# Side-chain swaps in a nanobody against a phage protein

The target is a phage protein, possibly a single domain of it: MTQQYNNFEREFGWEDEIVQDSSYVLLEPGEYWFTVTKIERQRHIPNPNSRSKNPLPPCNKAVVTLSILNMEGDKKEITYNLFLHSRTEGMLSAFFGAIGLKKHGEPLKMDWNAVLNSVGVCNVKKAISTNGNEYNDIGFMVYADEVDVTKQLNTRPNLLNQNSYPQNGSNQNYQQPAYQQPQQPNFAQQPQAQAGYQAGQF

The starting nanobody, numbered sequentially along its chain: EVKLVESGGGLVQPGGSLRLSCAASGFTEDFQFIGWYRQTPGKQRDLVADIFAGGSTYYGDSVKGRFTISRDNTKNTVYLQMNSLKPEDTAVYYCAAFLSHQNPDLYWGQGTQVTVSS

All structures and outcomes here are computational predictions, untested by experiment.

## Candidate 1

Y58→K + Q102→H + P104→L ranks far lower than the starting design. In the starting complex, Y58 in the binder's CDR2 hydrogen-bonds to target E89 and lies against E89 and G90. In CDR3, Q102 touches target G200, and P104 nestles against target H44, L56 and F83.

With the swaps, the nanobody has no reliable placement, so there are no new contacts to read. Losing the tyrosine ring or the proline's rigidity could matter, but the effects cannot be separated.

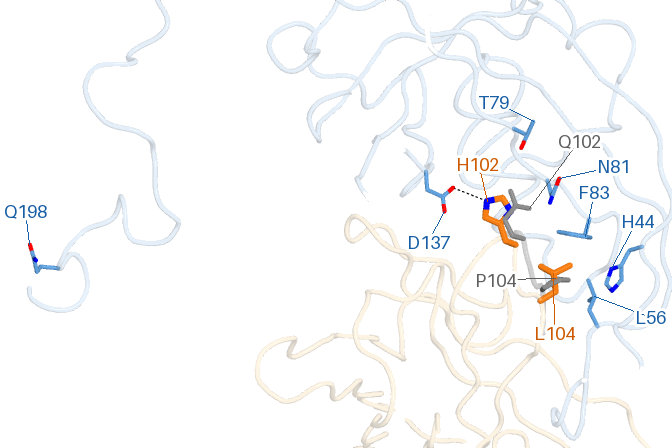
P104→L and Q102→H, with old side chains in gray, new ones in orange and target residues, including H44, L56, N81 and F83, in blue. These views use one predicted model apiece and draw its polar contacts as dashes; the discussion ignores those that don't recur across predictions.

## Candidate 2

S56→K + Y58→K + S100→H gives a large predicted loss. In CDR2, S56 only grazes target H104, Y143 and E146, whereas K56 rests against H104 and Y143 and forms a salt bridge with E146. Binder K58 trades the tyrosine's packing and hydrogen bond for a salt bridge with target E89. In CDR3, S100 has no lasting contact, and H100 just brushes target D137.

Elsewhere, binder Q32 and F33 gain packing against target M91 and T88, respectively, but framework Y37 loses its hydrogen bond to the backbone of target R87. Surface salt bridges often do little more than repay the cost of shedding water, so they may be poor compensation here.

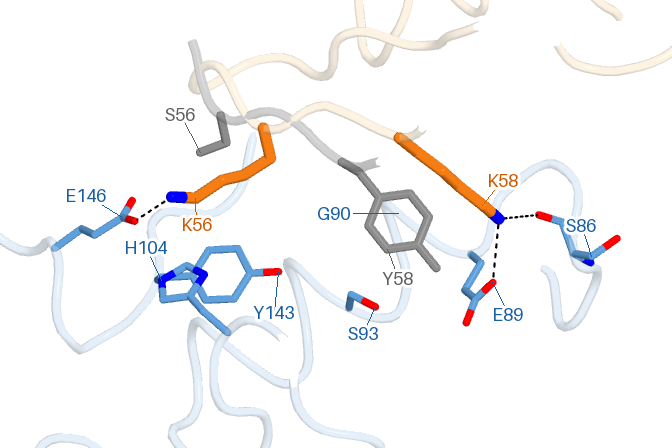
Y58→K and S56→K near target E89, G90, H104, Y143 and E146.

## Candidate 3

With F31→I in CDR1, the design falls far below the starting nanobody. Neither side chain makes a steady contact with the target, so the interface does not explain the loss. Perhaps the ring supports the loop in a way that a β-branched isoleucine cannot.

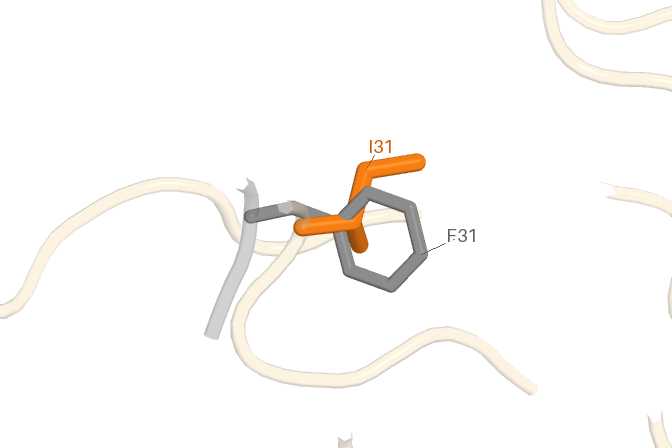
F31→I, with no target residue close enough to be drawn.

## Candidate 4

P104→Y ranks much lower than the starting design. The CDR3 proline fits against target H44, L56 and F83, but with tyrosine no convincing complex emerges. Both this swap and the earlier leucine add bulk and free the backbone, which suggests that the spot suits a compact, rigid residue.

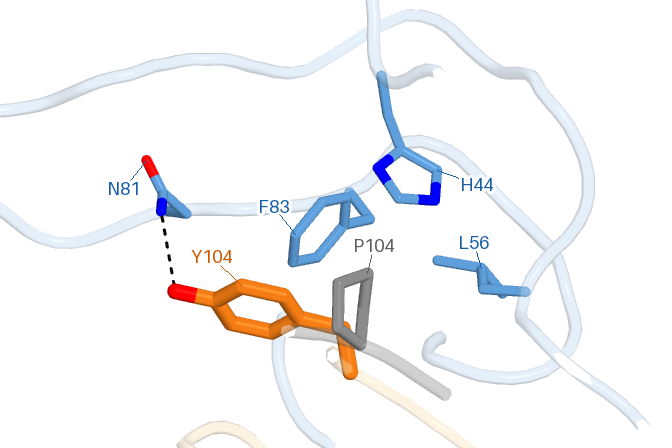
P104→Y beside target H44, L56, N81 and F83.

## Candidate 5

E29→F + A53→P + L106→H brings a predicted gain and becomes the best design so far. The swapped positions keep their roles: residue 29 in CDR1 has no steady target contact, residue 53 in CDR2 lies against target F140, and residue 106 in CDR3 lies against target R87. The nanobody shifts, however, and its H101 picks up packing with target M91.

Proline may stiffen CDR2 while presenting its ring to the target's phenylalanine, and histidine can stack against arginine. No single swap can take the credit, and all three are carried forward.

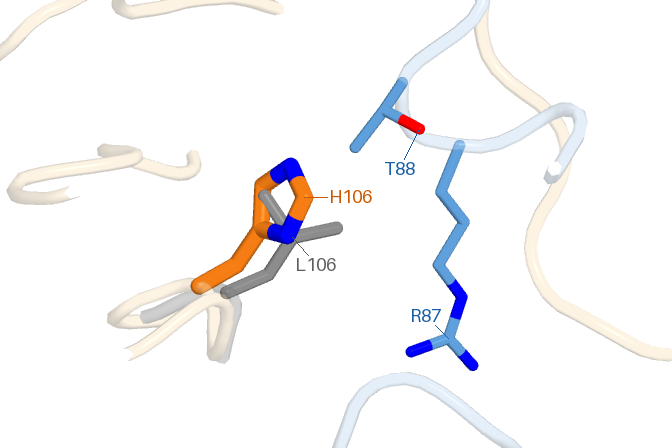
L106→H next to target R87 and T88.

## Candidate 6

N103→S produces a large predicted loss against the best design so far. Neither asparagine nor serine holds a contact with the target, yet the nanobody changes position. The contacts offer no explanation, though the asparagine might help shape the CDR3 turn between binder H101 and P104.

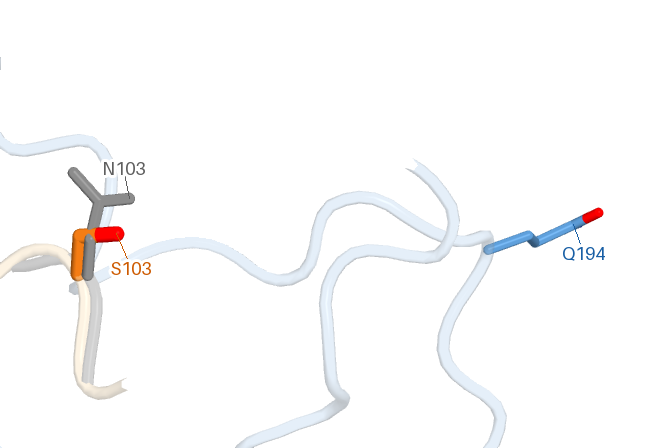
N103→S with target Q194.

## Candidate 7

The combination F31→R + Q32→Y + S56→H ranks far lower. In the best design so far, Q32 in CDR1 hydrogen-bonds to the backbone of target I138. Binder F31 has no regular partner on the target, and binder S56 skims target H104, Y143 and E146.

The altered complex is too uncertain to interpret. Replacing F31 has already proved costly on its own, and tyrosine may be unable to reproduce the glutamine's bond, but any of the swaps could contribute.

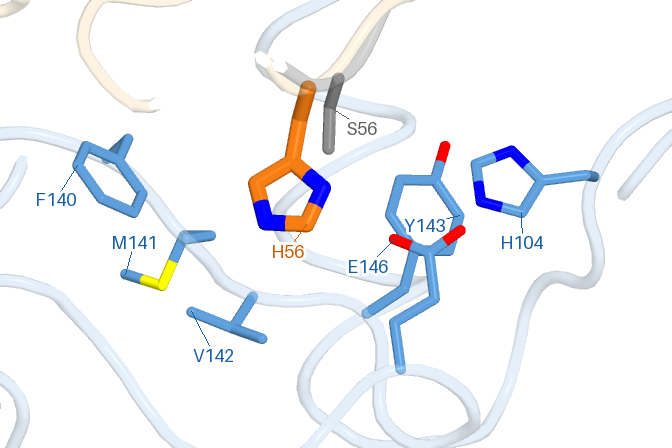
S56→H among target H104, F140, Y143 and E146.

## Candidate 8

S100→W in CDR3 leads to a steep predicted loss. The serine makes no steady target contact, and with tryptophan the nanobody cannot be placed with confidence. A position without contacts does not necessarily have spare room. Since histidine here also belongs to a much poorer candidate, the loop may need a small residue just before binder H101.

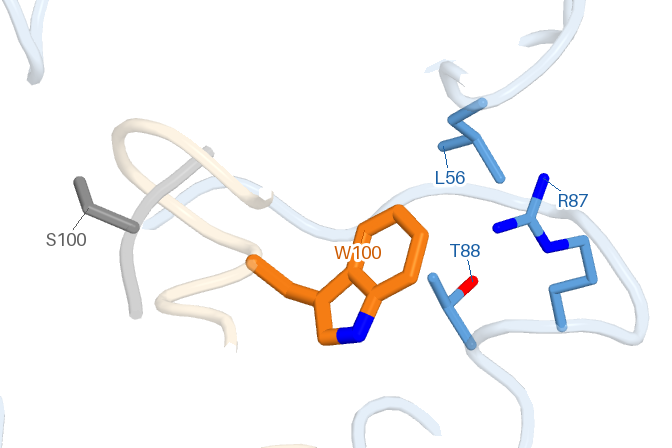
S100→W, with the old binder laid onto the new pose, near target L56, R87 and T88.

## Candidate 9

F31→V ranks far below the best design so far. Unlike the phenylalanine, the valine does pack against target F140, but the nanobody moves and other contacts disappear. Binder Q32 loses its hydrogen bond to the backbone of target I138, binder H101 leaves target M91, and framework W108 leaves target N54.

Together with the isoleucine result, this suggests that F31 helps hold the binding surface in shape, a role that a new local contact does not replace.

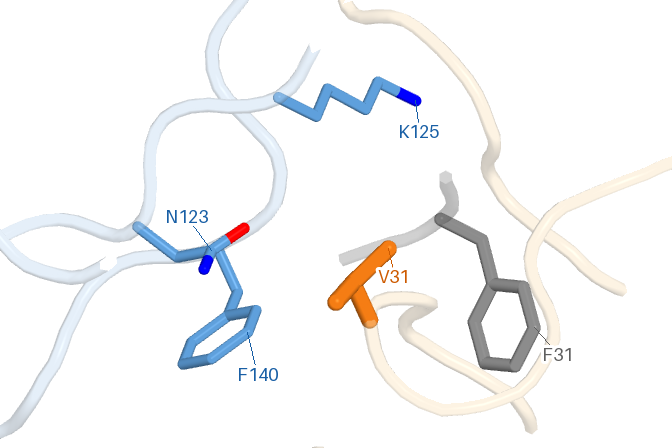
F31→V, with the old binder superposed on the new pose, alongside target N123, K125 and F140.

## Candidate 10

For F33→W + H101→S + Q102→T, the predicted loss is large. Beforehand, F33 in CDR1 leans on target M91, and binder Q102 makes only glancing contact with target N81 and A195. Binder H101 is deeply engaged: it packs against target Y80, N81 and M91, exchanges hydrogen bonds with N81 that involve each residue's backbone, and hydrogen-bonds to target D137.

Afterwards there is no trustworthy arrangement of the complex. Removing the histidine is a likely cause, although crowding by tryptophan or the change to threonine could also matter.

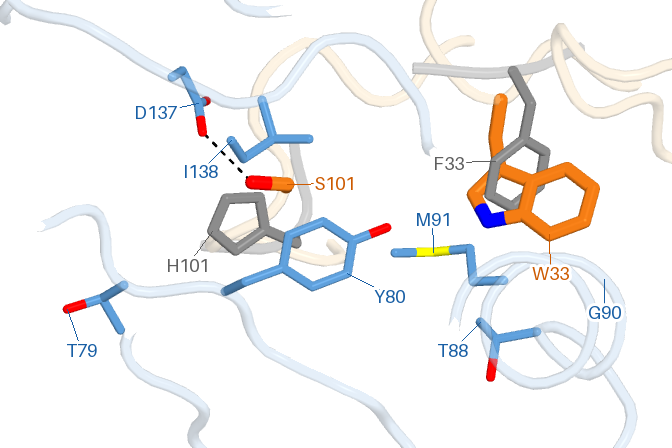
H101→S and F33→W with target Y80, T88, M91 and D137.

## Candidate 11

H106→F ranks higher and is carried forward. Where the CDR3 histidine touches only target R87, phenylalanine packs against target L56, R87 and T88, and its backbone hydrogen-bonds to target S52. As the nanobody shifts, its P104 lets go of target L56, and its D105 loses both packing with target P55 and a hydrogen bond to the L56 backbone.

The larger, nonpolar ring probably suits a patch made of leucine, threonine's methyl group and arginine's aliphatic stem, enough to outweigh what its neighbors give up.

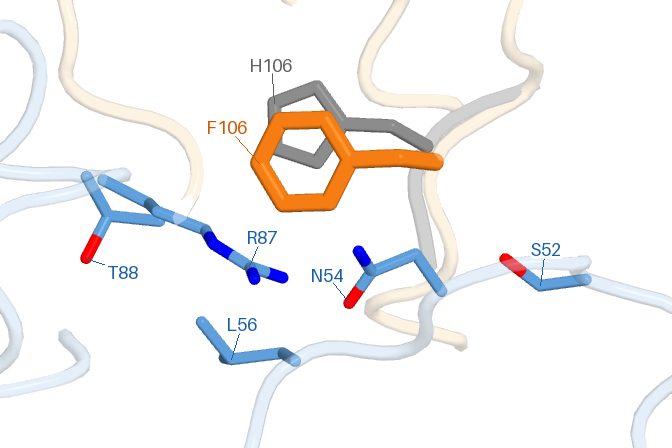
H106→F beside target S52, L56, R87 and T88.

## Candidate 12

H101→F drops the design far down the ranking. Phenylalanine retains the packing against target Y80 but loses the histidine's contact with target N81 and M91, along with the hydrogen bonds to N81 and D137. This swap isolates position 101 and shows that an aromatic ring alone is insufficient. The imidazole nitrogens presumably secure CDR3 against this polar stretch of target strands.

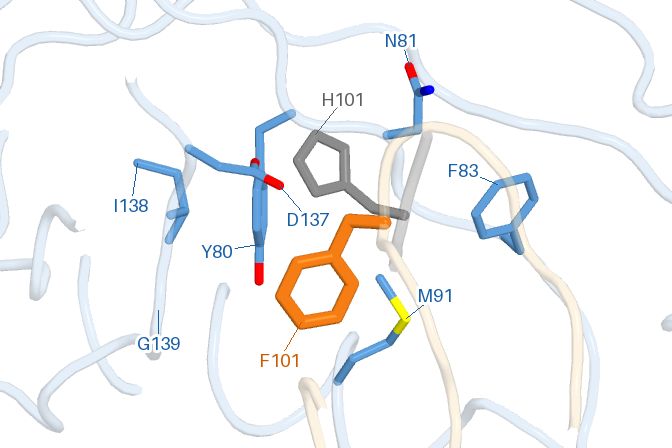
H101→F among target Y80, N81, M91 and D137.

## Candidate 13

F52→N yields a predicted gain and joins the best design so far. The CDR2 phenylalanine lies on G90 and M91 in a target helix, while asparagine instead rests against F140 on a target strand, the same ring that binder P53 touches.

No new hydrogen bond appears, so the contacts do not fully account for the gain. A smaller, polar side chain may relieve crowding at the helix and let CDR2 settle more comfortably.

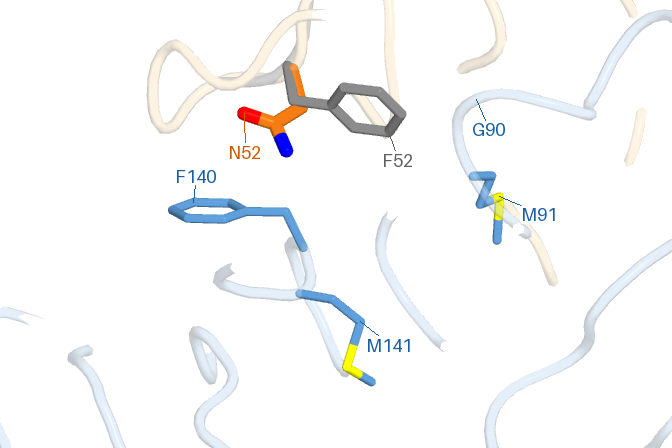
F52→N with target G90, M91, F140 and M141.

## Candidate 14

D105→E leaves the ranking essentially unchanged, so aspartate stays. Either acid at this CDR3 position hydrogen-bonds to target S50, but the longer glutamate packs against S50 rather than S52. Framework R45 gains contact with target N54, while binder F106 loses contact with target T88. This target loop seems to accept either length as long as the hydrogen bond survives.

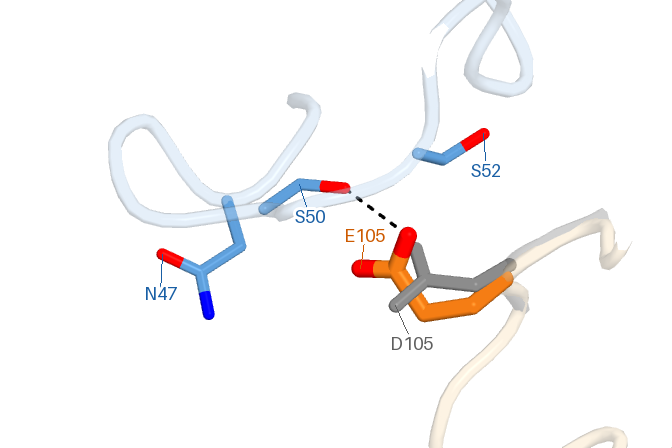
D105→E near target N47, S50 and S52.

## Candidate 15

F33→S ranks much lower than the best design so far. The CDR1 phenylalanine covers target T88 and M91, and serine keeps no steady contact. Its neighbors suffer too: binder D30 loses a salt bridge with target K125, and binder Q32 loses its hydrogen bond to the backbone of target I138.

Binder N52 gains a hydrogen bond to the backbone of target M141, and binder K64 and H101 gain packing with target G105 and D137, respectively, but these do not compensate. The ring likely both buries a nonpolar patch and holds CDR1 in register.

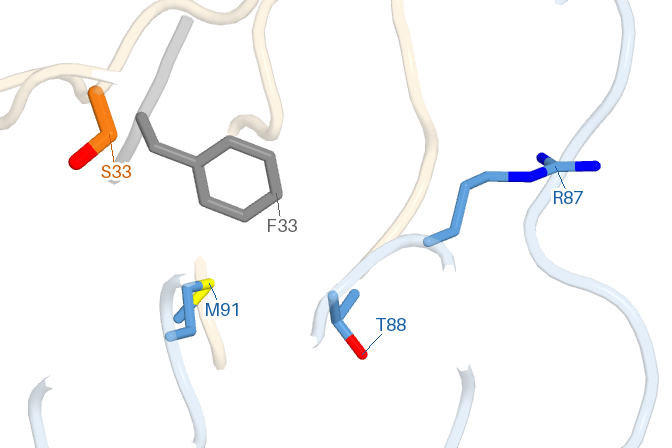
F33→S next to target R87, T88 and M91.

## Candidate 16

Q102→N comes out about level with the best design so far, and glutamine is retained. By now, binder Q102 hydrogen-bonds to target Y135 and D137. The shorter asparagine keeps D137 and takes target N81 in place of Y135. With several polar partners nearby, either amide can apparently be satisfied.

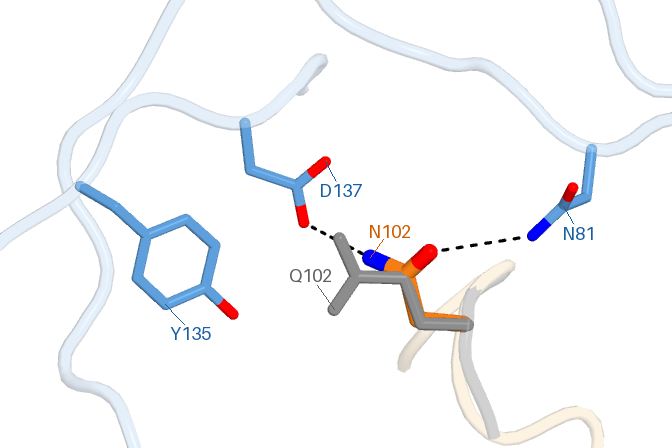
Q102→N with target N81, Y135 and D137.

## What this target wants from a binder

The best design overall is candidate 13, which ranks far higher than the starting nanobody and has a confidently predicted interface. It carries E29→F + F52→N + A53→P + L106→F, the last reached by way of histidine.

Its sequence is: EVKLVESGGGLVQPGGSLRLSCAASGFTFDFQFIGWYRQTPGKQRDLVADINPGGSTYYGDSVKGRFTISRDNTKNTVYLQMNSLKPEDTAVYYCAAFLSHQNPDFYWGQGTQVTVSS

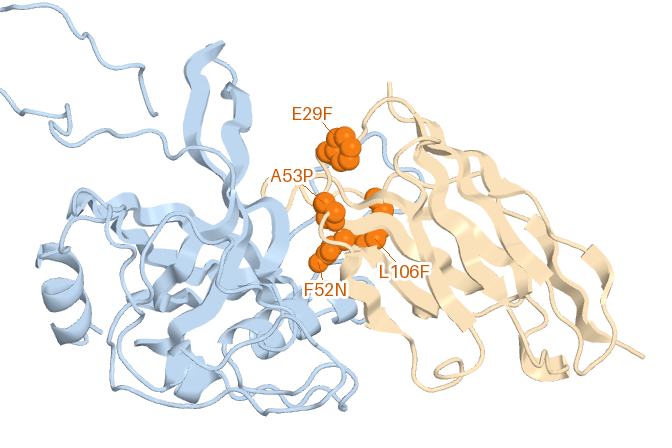
The whole final complex, with the target in pale blue, the binder in pale orange and side chains that differ from the start as orange spheres.

The predictions favor aromatic packing across the target surface from R87 to M91. Binder F33 covers target T88 and M91, and F106 spans target L56, R87 and T88. Binder F98, Y37 and W108 also line this surface, though they are never varied. Binder Y58 sits on target E89, G90 and S93, and is replaced only in combinations, both of which rank far lower.

Around target N81, Y135 and D137, the preference is for hydrogen-bonding side chains: histidine at binder position 101 and either amide at 102. Either acid at 105 serves for target S50. In CDR1, D30 pairs with target K125, and Q32 bonds to the backbone of target I138 and G139. Beside target F140, asparagine is favored over phenylalanine at binder position 52, while P53 and F29 are supported only as part of a combined gain.

The predictions argue against bulky replacements for binder S100 or P104, a small polar residue at 33, a nonpolar ring at 101, and the lysine-bearing CDR2 combinations tried here. They also favor keeping binder F31 and N103, which make no steady target contact but may shape the loops that do.